Changing a nanobody against a Poaceae BTB domain-containing protein

The target is a BTB domain-containing protein from Poaceae: MKEGKEDMKPEVFKALLRFAYTGLLPETRKDQDVTCQHLLVAADRYGMRRLKLICEEKLCECINVGSAAIVLALAEQHRCEGLKKACFDFLAAPANLRAVVATEGFQHLSRSCPSLMAEVITMSLGIS

The starting nanobody, numbered sequentially along its chain, is: QVQLVESGGGLVQPGGSLRLSCAASGSISSFLIIGWYRQAPGEQRESVASMFQGGNTLYADSVKGRFTISRDNAKNTVALQMNSLKPEDTAVYYCHAGDADGRYVYHYWGQGTQVTVSS

The predicted pose of the binder on its target:
């Protein structure tokens, strides 16, 4: 498993180049959220502030039971406050909270971002 | 509707151990979260240890490494093993369960059990 420039997927690299030359991203569908996650990471790494905000906005539109914990972890790791708030807005609905807690992504969250677990208790369960 | 009953509290010397147990009237595996809070006189209630439905745990920094939360679904209990106890751990310990339905979050509390750590 490699981490670095050589591991960037071609579709992510193409999106970076298109944005650099045009200031535009192609329309994203719900099945493209993984690409948008990779774009967020790349935009943060290379200091592309406007692209990062665009990726955050697109990911906010795609939050669902299956993605919420994964996106929440990304938002914490890359300091995306708006995206983090959107994840907690999603988790504010008790049915969503119950469903997300059962996901594999939530299980991984306790190991990767323990501080988020404390925030879930405070923000979504309403108990300190 | 849900009843939580704590046991195992008592007086212990510093460095000692206690094991708290909480028996639930409902299925313990169905709660979103179950765990332990404590409150010392004049202080706010604080989280000690929690376990989410999938088994992932969270501990207060002050107890990490000394306390262990565990769940026994067959006996319908949650336990708190407290080792290397300090006077600062003196408090009433409450069992807590949290759940959610389609519209509301619910919290259930036991009556509490006193833990006193004194030389």
């Amino acid at each position: 498993m490699k981490e670095g420039k050589e591991d960037m997927k071609p579709e992510v690299f193409k999106a970076l180049l298109r944005f650099a030359y045009t200031g535009l991203l192609p329309e994203t569908r719900k099945d493209q959220d993984v690409t948008c996650q990779h774009l967020l990471v790349a935009a943060d790494r290379y200091g592309m502030r406007r692209l990062k905000l665009i990726c955050e906005e697109k990911l906010c539109e795609c939050i669902n039971v299956g993605s919420a914990a994964i996106v929440l972890a990304l938002a914490e790791q890359h300091r995306c406050e708006g995206l983090k708030k959107a994840c907690f807005d999603f988790l504010a609905a008790p049915a969503n909270l119950r469903a997300v807690v059962a996901t594999e992504g939530f299980q991984h969250l306790s190991r990767s971002c323990p501080s988020l677990m404390a925030e879930v208790i405070t923000m979504s369960l309403g108990i300190s | 509707q849900v009843q939580l009953v704590e046991s195992g509290g008592g007086l212990v010397q510093p460095g000692g151990s206690l094991r708290l147990s909480c028996a639930a009237s409902g299925s313990i595996s169905s709660f979103l979260i179950i765990g332990w809070y404590r409150q010392a006189p004049g202080e706010q209630r604080e989280s000690v240890a929690s376990m989410f439905q999938g088994g992932n745990t969270l501990y207060a920094d002050s107890v990490k490494g000394r306390f262990t939360i565990s769940r026994d679904n067959a006996k319908n209990t949650v336990a708190l093993q407290m080792n290397s106890l300090k006077p600062e751990d003196t408090a009433v310990y409450y069992c807590h369960a949290g759940d959610a339905d389609g519209r509301y979050v619910y919290h259930y509390w036991g009556q509490g059990t006193q833990v006193t750590v004194s030389s």

All structures and binding outcomes here are computer predictions rather than measurements.

The first candidate makes the changes Q53->Y in CDR2 and R103->G and Y104->K in CDR3. Nanobody Q53 only grazes target R98 and V101, while R103 and Y104 brush target P94. Together, the changes are predicted to hurt binding. Y53 rests against target A102 and the CDR3 pair stays peripheral, but nanobody V105 loses its contact with target L125. That loss may matter, though no single change can be blamed.

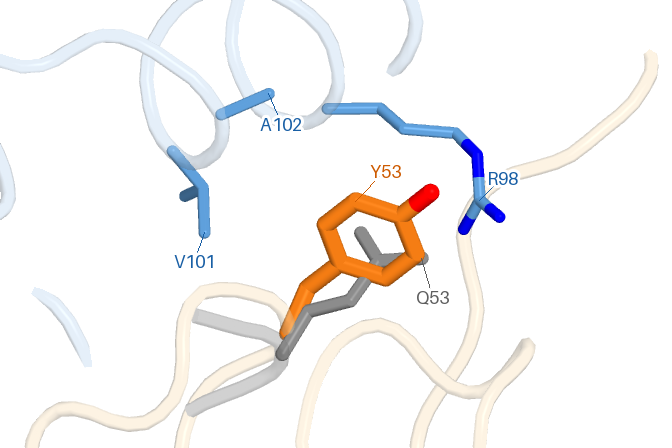
Q53->Y beside target R98, V101 and A102, with the old side chain gray, the new one orange and target residues blue. These views use one predicted model apiece and draw its polar contacts as dashes; the text follows the consensus of the predictions, so the two can differ.

The next candidate combines L32->K in CDR1, F52->M in CDR2, and G102->A and Y104->K in CDR3. L32 lies against target L97, R98 and V101, and F52 covers target V101, F106, M117, V120 and I121. The other two hardly reach the target. This variant shows far poorer predicted binding, with no reliable placement on the target. Putting a charge beside target R98 while removing a ring from a greasy patch is a plausible cause.

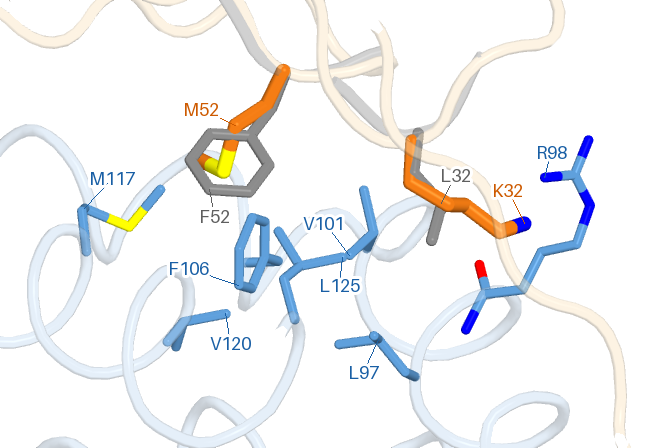
F52->M and L32->K overlaid on the earlier pose, near target L97, R98, V101, F106 and M117.

Next comes H96->V alone, at the base of CDR3, where the histidine touches target I127. Think of it as a predicted upgrade to binding. V96 sits against target L125, which nanobody Y37 now reaches too, and nanobody L32 and I33 pick up target S124. Nanobody L58 lets go of target A118, and H107 stops packing against target L125. A compact, nonpolar side chain probably lets the end of the target's helix settle more snugly. V96 joins the running best.

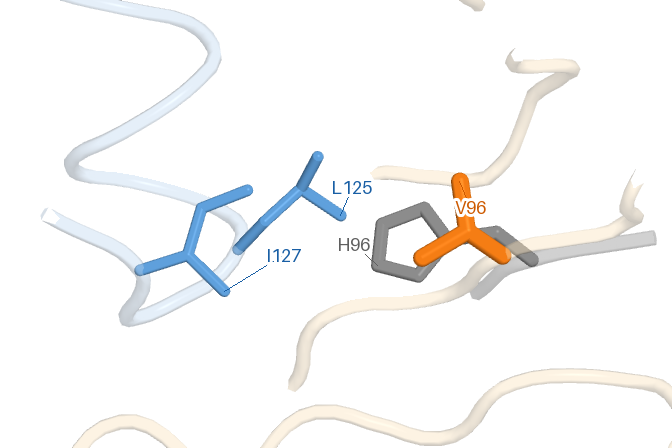
H96->V with target L125 and I127.

On that background, F52->Y, Q53->Y and N56->V alter CDR2. F52 occupies its hydrophobic patch, Q53 now hydrogen-bonds to target R98, and N56 touches target Q107 and hydrogen-bonds to target S110. The changes are predicted to help binding. Y52 keeps target V101 and F106 and adds hydrogen bonds to target S124 and the V120 backbone. V56 leans on target F106 and Q107, while Y53 makes little contact. Anchoring the ring through its hydroxyl and adding nonpolar surface nearby may outweigh the lost polar contacts. All three carry forward, with the credit shared.

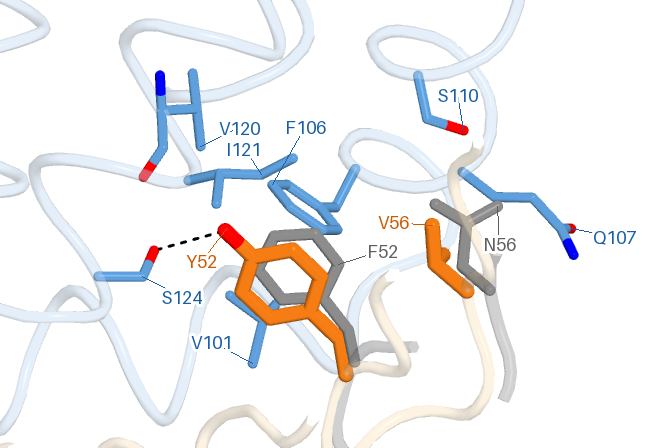
F52->Y and N56->V among target V101, F106, Q107, S110, V120 and S124.

Another candidate carries L32->T, L58->F and Y104->M. L32 touches target L97, R98, V101 and S124, L58 in CDR2 contacts target M117 and I121, and Y104 skims target P94. The variant shows poorer computed binding. F58 adds target A118 and M104 stays marginal, but T32 loses target R98 and S124. The shorter threonine may leave a gap, although the bulkier F58 could also contribute.

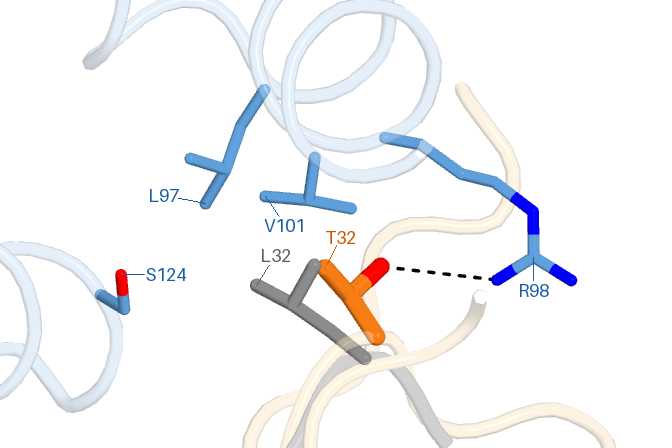
L32->T with target L97, R98, V101 and S124.

Now consider S30->E in CDR1 with A100->Y and V105->A in CDR3. The S30 backbone hydrogen-bonds to target R98, A100 touches target P94, and V105 nestles against target P94, L125 and G126. Think of this set as a predicted downgrade. E30 keeps the backbone bond and Y100 gains target L97, but A105 only grazes target residues M123 to G126. Trimming the valine likely removes packing that the added ring cannot replace.

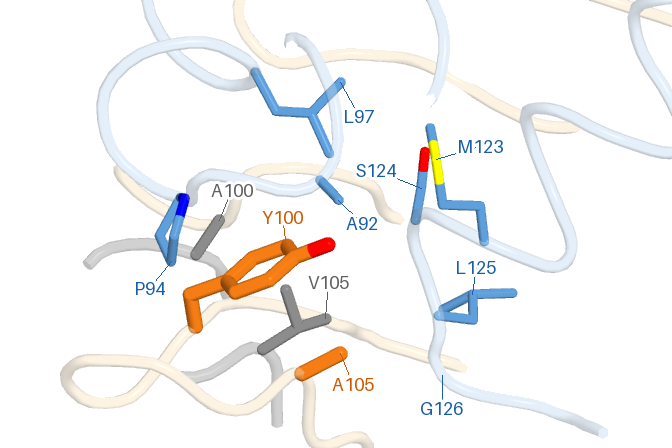
V105->A and A100->Y near target P94, L97, L125 and G126.

The following candidate has L32->Y, Y52->P and Y104->H. L32 sits by target L97, R98, V101 and S124, Y52 supplies ring packing and hydrogen bonds to target V120 and S124, and Y104 is at the fringe. These changes are predicted to hurt binding badly, and no dependable complex emerges. Proline can supply neither the ring nor the hydroxyl and may distort CDR2, while tyrosine could crowd position 32.

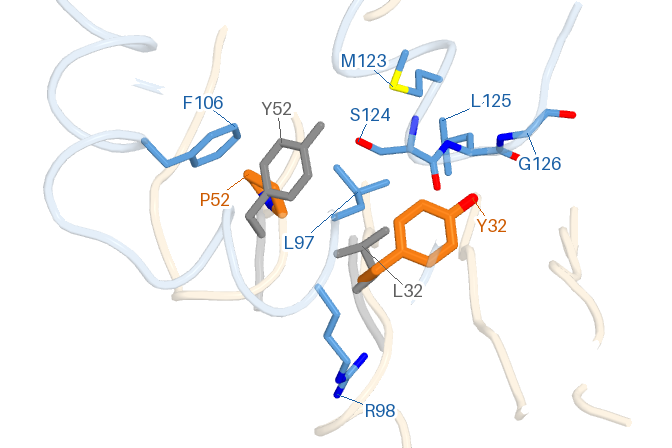
Y52->P and L32->Y overlaid on the earlier pose, near target L97, R98, F106 and S124.

Then S30->D is tried by itself, at the residue whose backbone bonds to target R98. The variant shows essentially unchanged predicted binding. D30 makes the same bond, as E30 did, which suggests that the side chain matters little here. An acid near an arginine does not guarantee a salt bridge. The running best keeps serine.

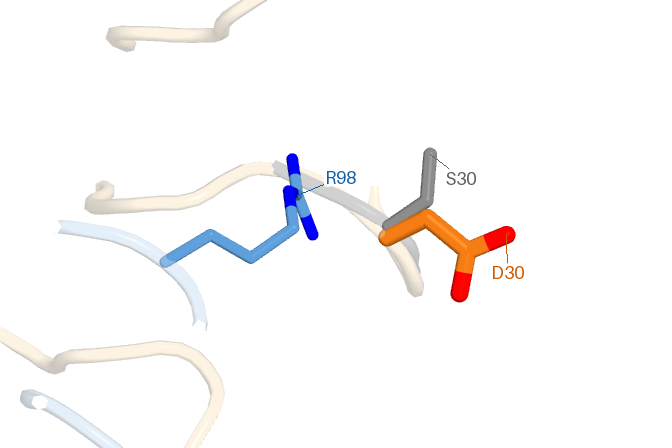
S30->D beside target R98.

The next set pairs S50->V and G54->N in CDR2 with R103->G and Y104->K. The old residues all make only glancing contact: S50 with target I121, G54 with target V101 and A102, and the CDR3 pair with target P94. Think of the combination as an upgrade to modelled binding. V50 now packs against target I121, while the other three stay peripheral. Nanobody S47 also reaches target I121, Y37 hydrogen-bonds to target T122, and Y53 bonds to the target R98 backbone. In exchange, nanobody S30 loses its bond and L32 leaves target L97 and V101. Valine suits an isoleucine neighbor and may drive this adjustment, but it is not tested alone. All four changes carry forward, including the CDR3 pair that failed in the first candidate's company.

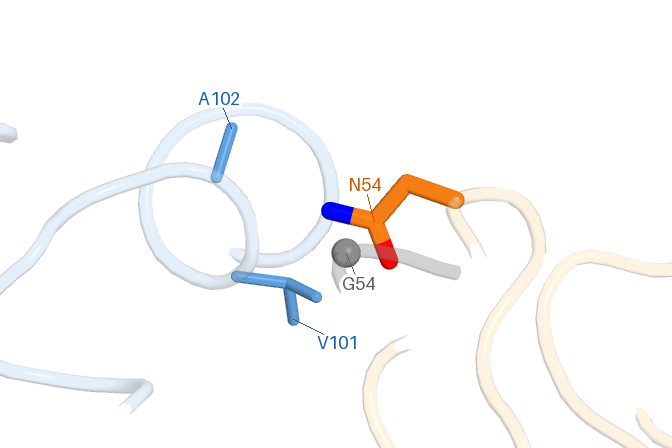
G54->N near target V101 and A102.

Within CDR3, a further candidate makes V96->H, G98->L, K104->Y and H107->N. V96 contacts target L125, nanobody G98 just brushes it, and K104 skims target P94. H107 lies against target L125 and I127 and hydrogen-bonds to the backbones of target L125 and G126. The changes are predicted to hurt binding severely, leaving no trustworthy binding geometry. Undoing the helpful valine, adding bulk at 98 and shortening 107 could all disturb the fit around target L125.

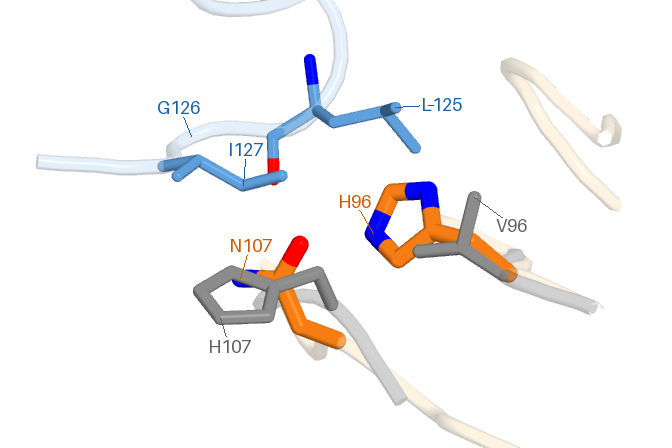
H107->N and V96->H overlaid on the earlier pose, with target L125, G126 and I127.

Next is Y53->I alone. By now the tyrosine rests on target R98 and V101 and hydrogen-bonds to the R98 backbone. This variant shows far poorer predicted binding. I53 scarcely reaches target R98, and the nanobody shifts. Its S30 and L32 regain earlier contacts, but Y37 loses target T122, S47 loses target I121 and V56 loses target V101. Tyrosine's reach and hydrogen bonding seem to hold this arrangement together, even though it made little contact when first introduced.

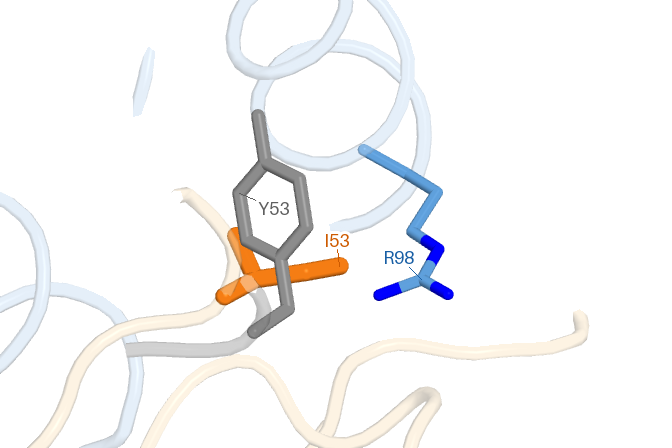
Y53->I beside target R98, with the earlier binder overlaid on the variant's pose.

Another candidate brings L32->S, V50->I and G103->V. L32 contacts target R98, V50 contacts target I121, and G103 hovers near target A92 and P94. Think of these as a large downgrade to expected binding. The nanobody docks differently, with S32 loosely near target P114, M117, A118 and I121, I50 grazing target T122, and V103 grazing target V101. Lost leucine packing or crowding at 50 might be responsible, but the new contacts cannot tell us which.

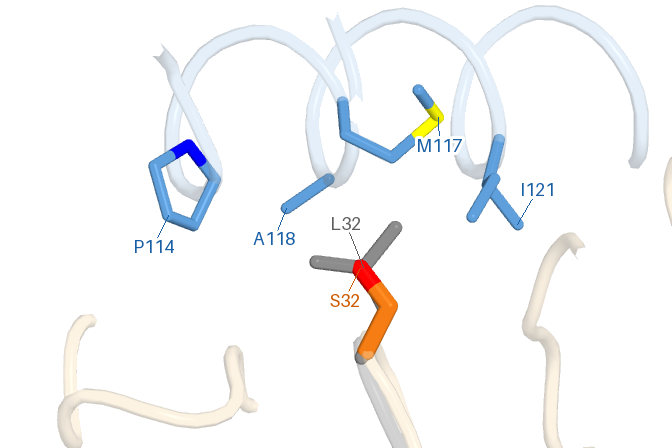
L32->S near target P114, M117, A118 and I121, with the earlier binder overlaid on the variant's pose.

Back in CDR2, the changes are Y52->H, L58->R and Y59->R. Y52 contacts target V101, F106 and S124, bonding to that serine. L58 covers target F106, M117, V120 and I121, and Y59 brushes target M117. The changes are predicted to hurt binding greatly. In an altered orientation, H52 meets target A118, R58 only skims target E119, and R59 finds no steady partner. The hydrophobic patch probably cannot accommodate such polar and charged replacements.

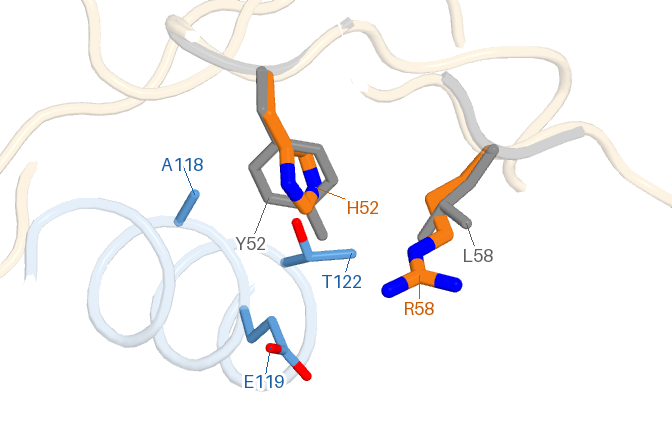
Y52->H and L58->R near target A118, E119 and T122, with the earlier binder overlaid on the variant's pose.

G103->N comes next, at a position that lightly touches target A92 and P94. The variant shows about the same computed binding. N103 is just as loosely engaged with both, so this spot likely has room for a small polar side chain without rewarding it. Glycine stays in the running best.

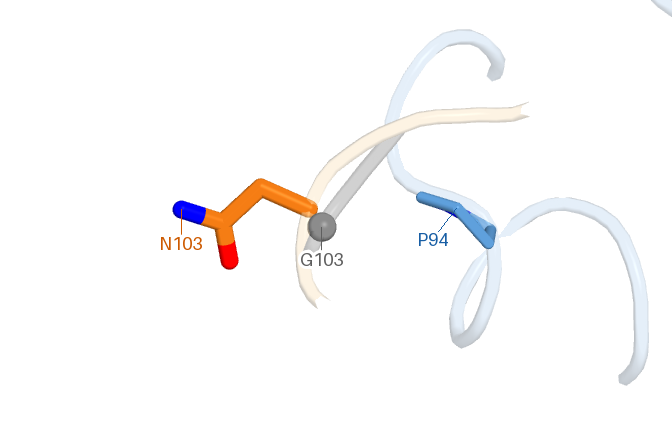
G103->N beside target P94.

Now take V50->L, N54->L, L58->D and H107->W. V50 and L58 both contact target I121, with L58 also covering target F106, M117 and V120. N54 grazes target V101 and A102, and H107 holds the target's L125 to I127 stretch. Think of this set as a major predicted downgrade, with no credible docking arrangement. Burying an aspartate in the hydrophobic patch is a likely problem, though larger residues at 50 and 107 may also clash.

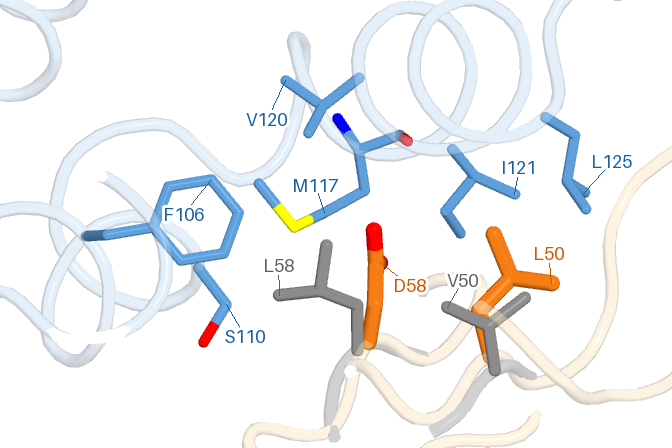
L58->D and V50->L overlaid on the earlier pose, near target F106, M117, V120 and I121.

The best design overall carries S50->V, F52->Y, Q53->Y, G54->N, N56->V, H96->V, R103->G and Y104->K. It is predicted to bind far better than the start, with a confidently modelled interface.

Its sequence is: QVQLVESGGGLVQPGGSLRLSCAASGSISSFLIIGWYRQAPGEQRESVAVMYYNGVTLYADSVKGRFTISRDNAKNTVALQMNSLKPEDTAVYYCVAGDADGGKVYHYWGQGTQVTVSS

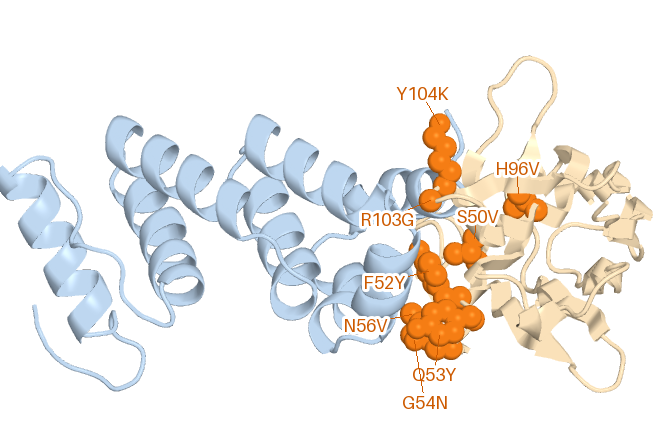
The final complex, with the target pale blue, the nanobody pale orange and changed side chains as orange spheres.

For this target, the predictions favor nonpolar coverage of its V101, F106, M117, V120 and I121, secured by well-placed hydrogen bonds. On the nanobody, that means valines at 50 and 56, leucine at 58, and tyrosines at 52 and 53 that bond to target S124 and the R98 backbone. Around target L125 and I127, they favor valines at nanobody 96 and 105, H107 bonding to the target backbone, and framework Y37 and W109. V96 and Y53 have the clearest support, since single changes test them.

The predictions also favor keeping nanobody L32, as every candidate replacing it fares worse, though always alongside other changes. With the same caveat, they argue against charge at 58, losing the six-membered ring at 52, trimming 105 and going larger than valine at 50. Nanobody positions 30 and 103 tolerate the small polar changes tried alone, but gain nothing from them.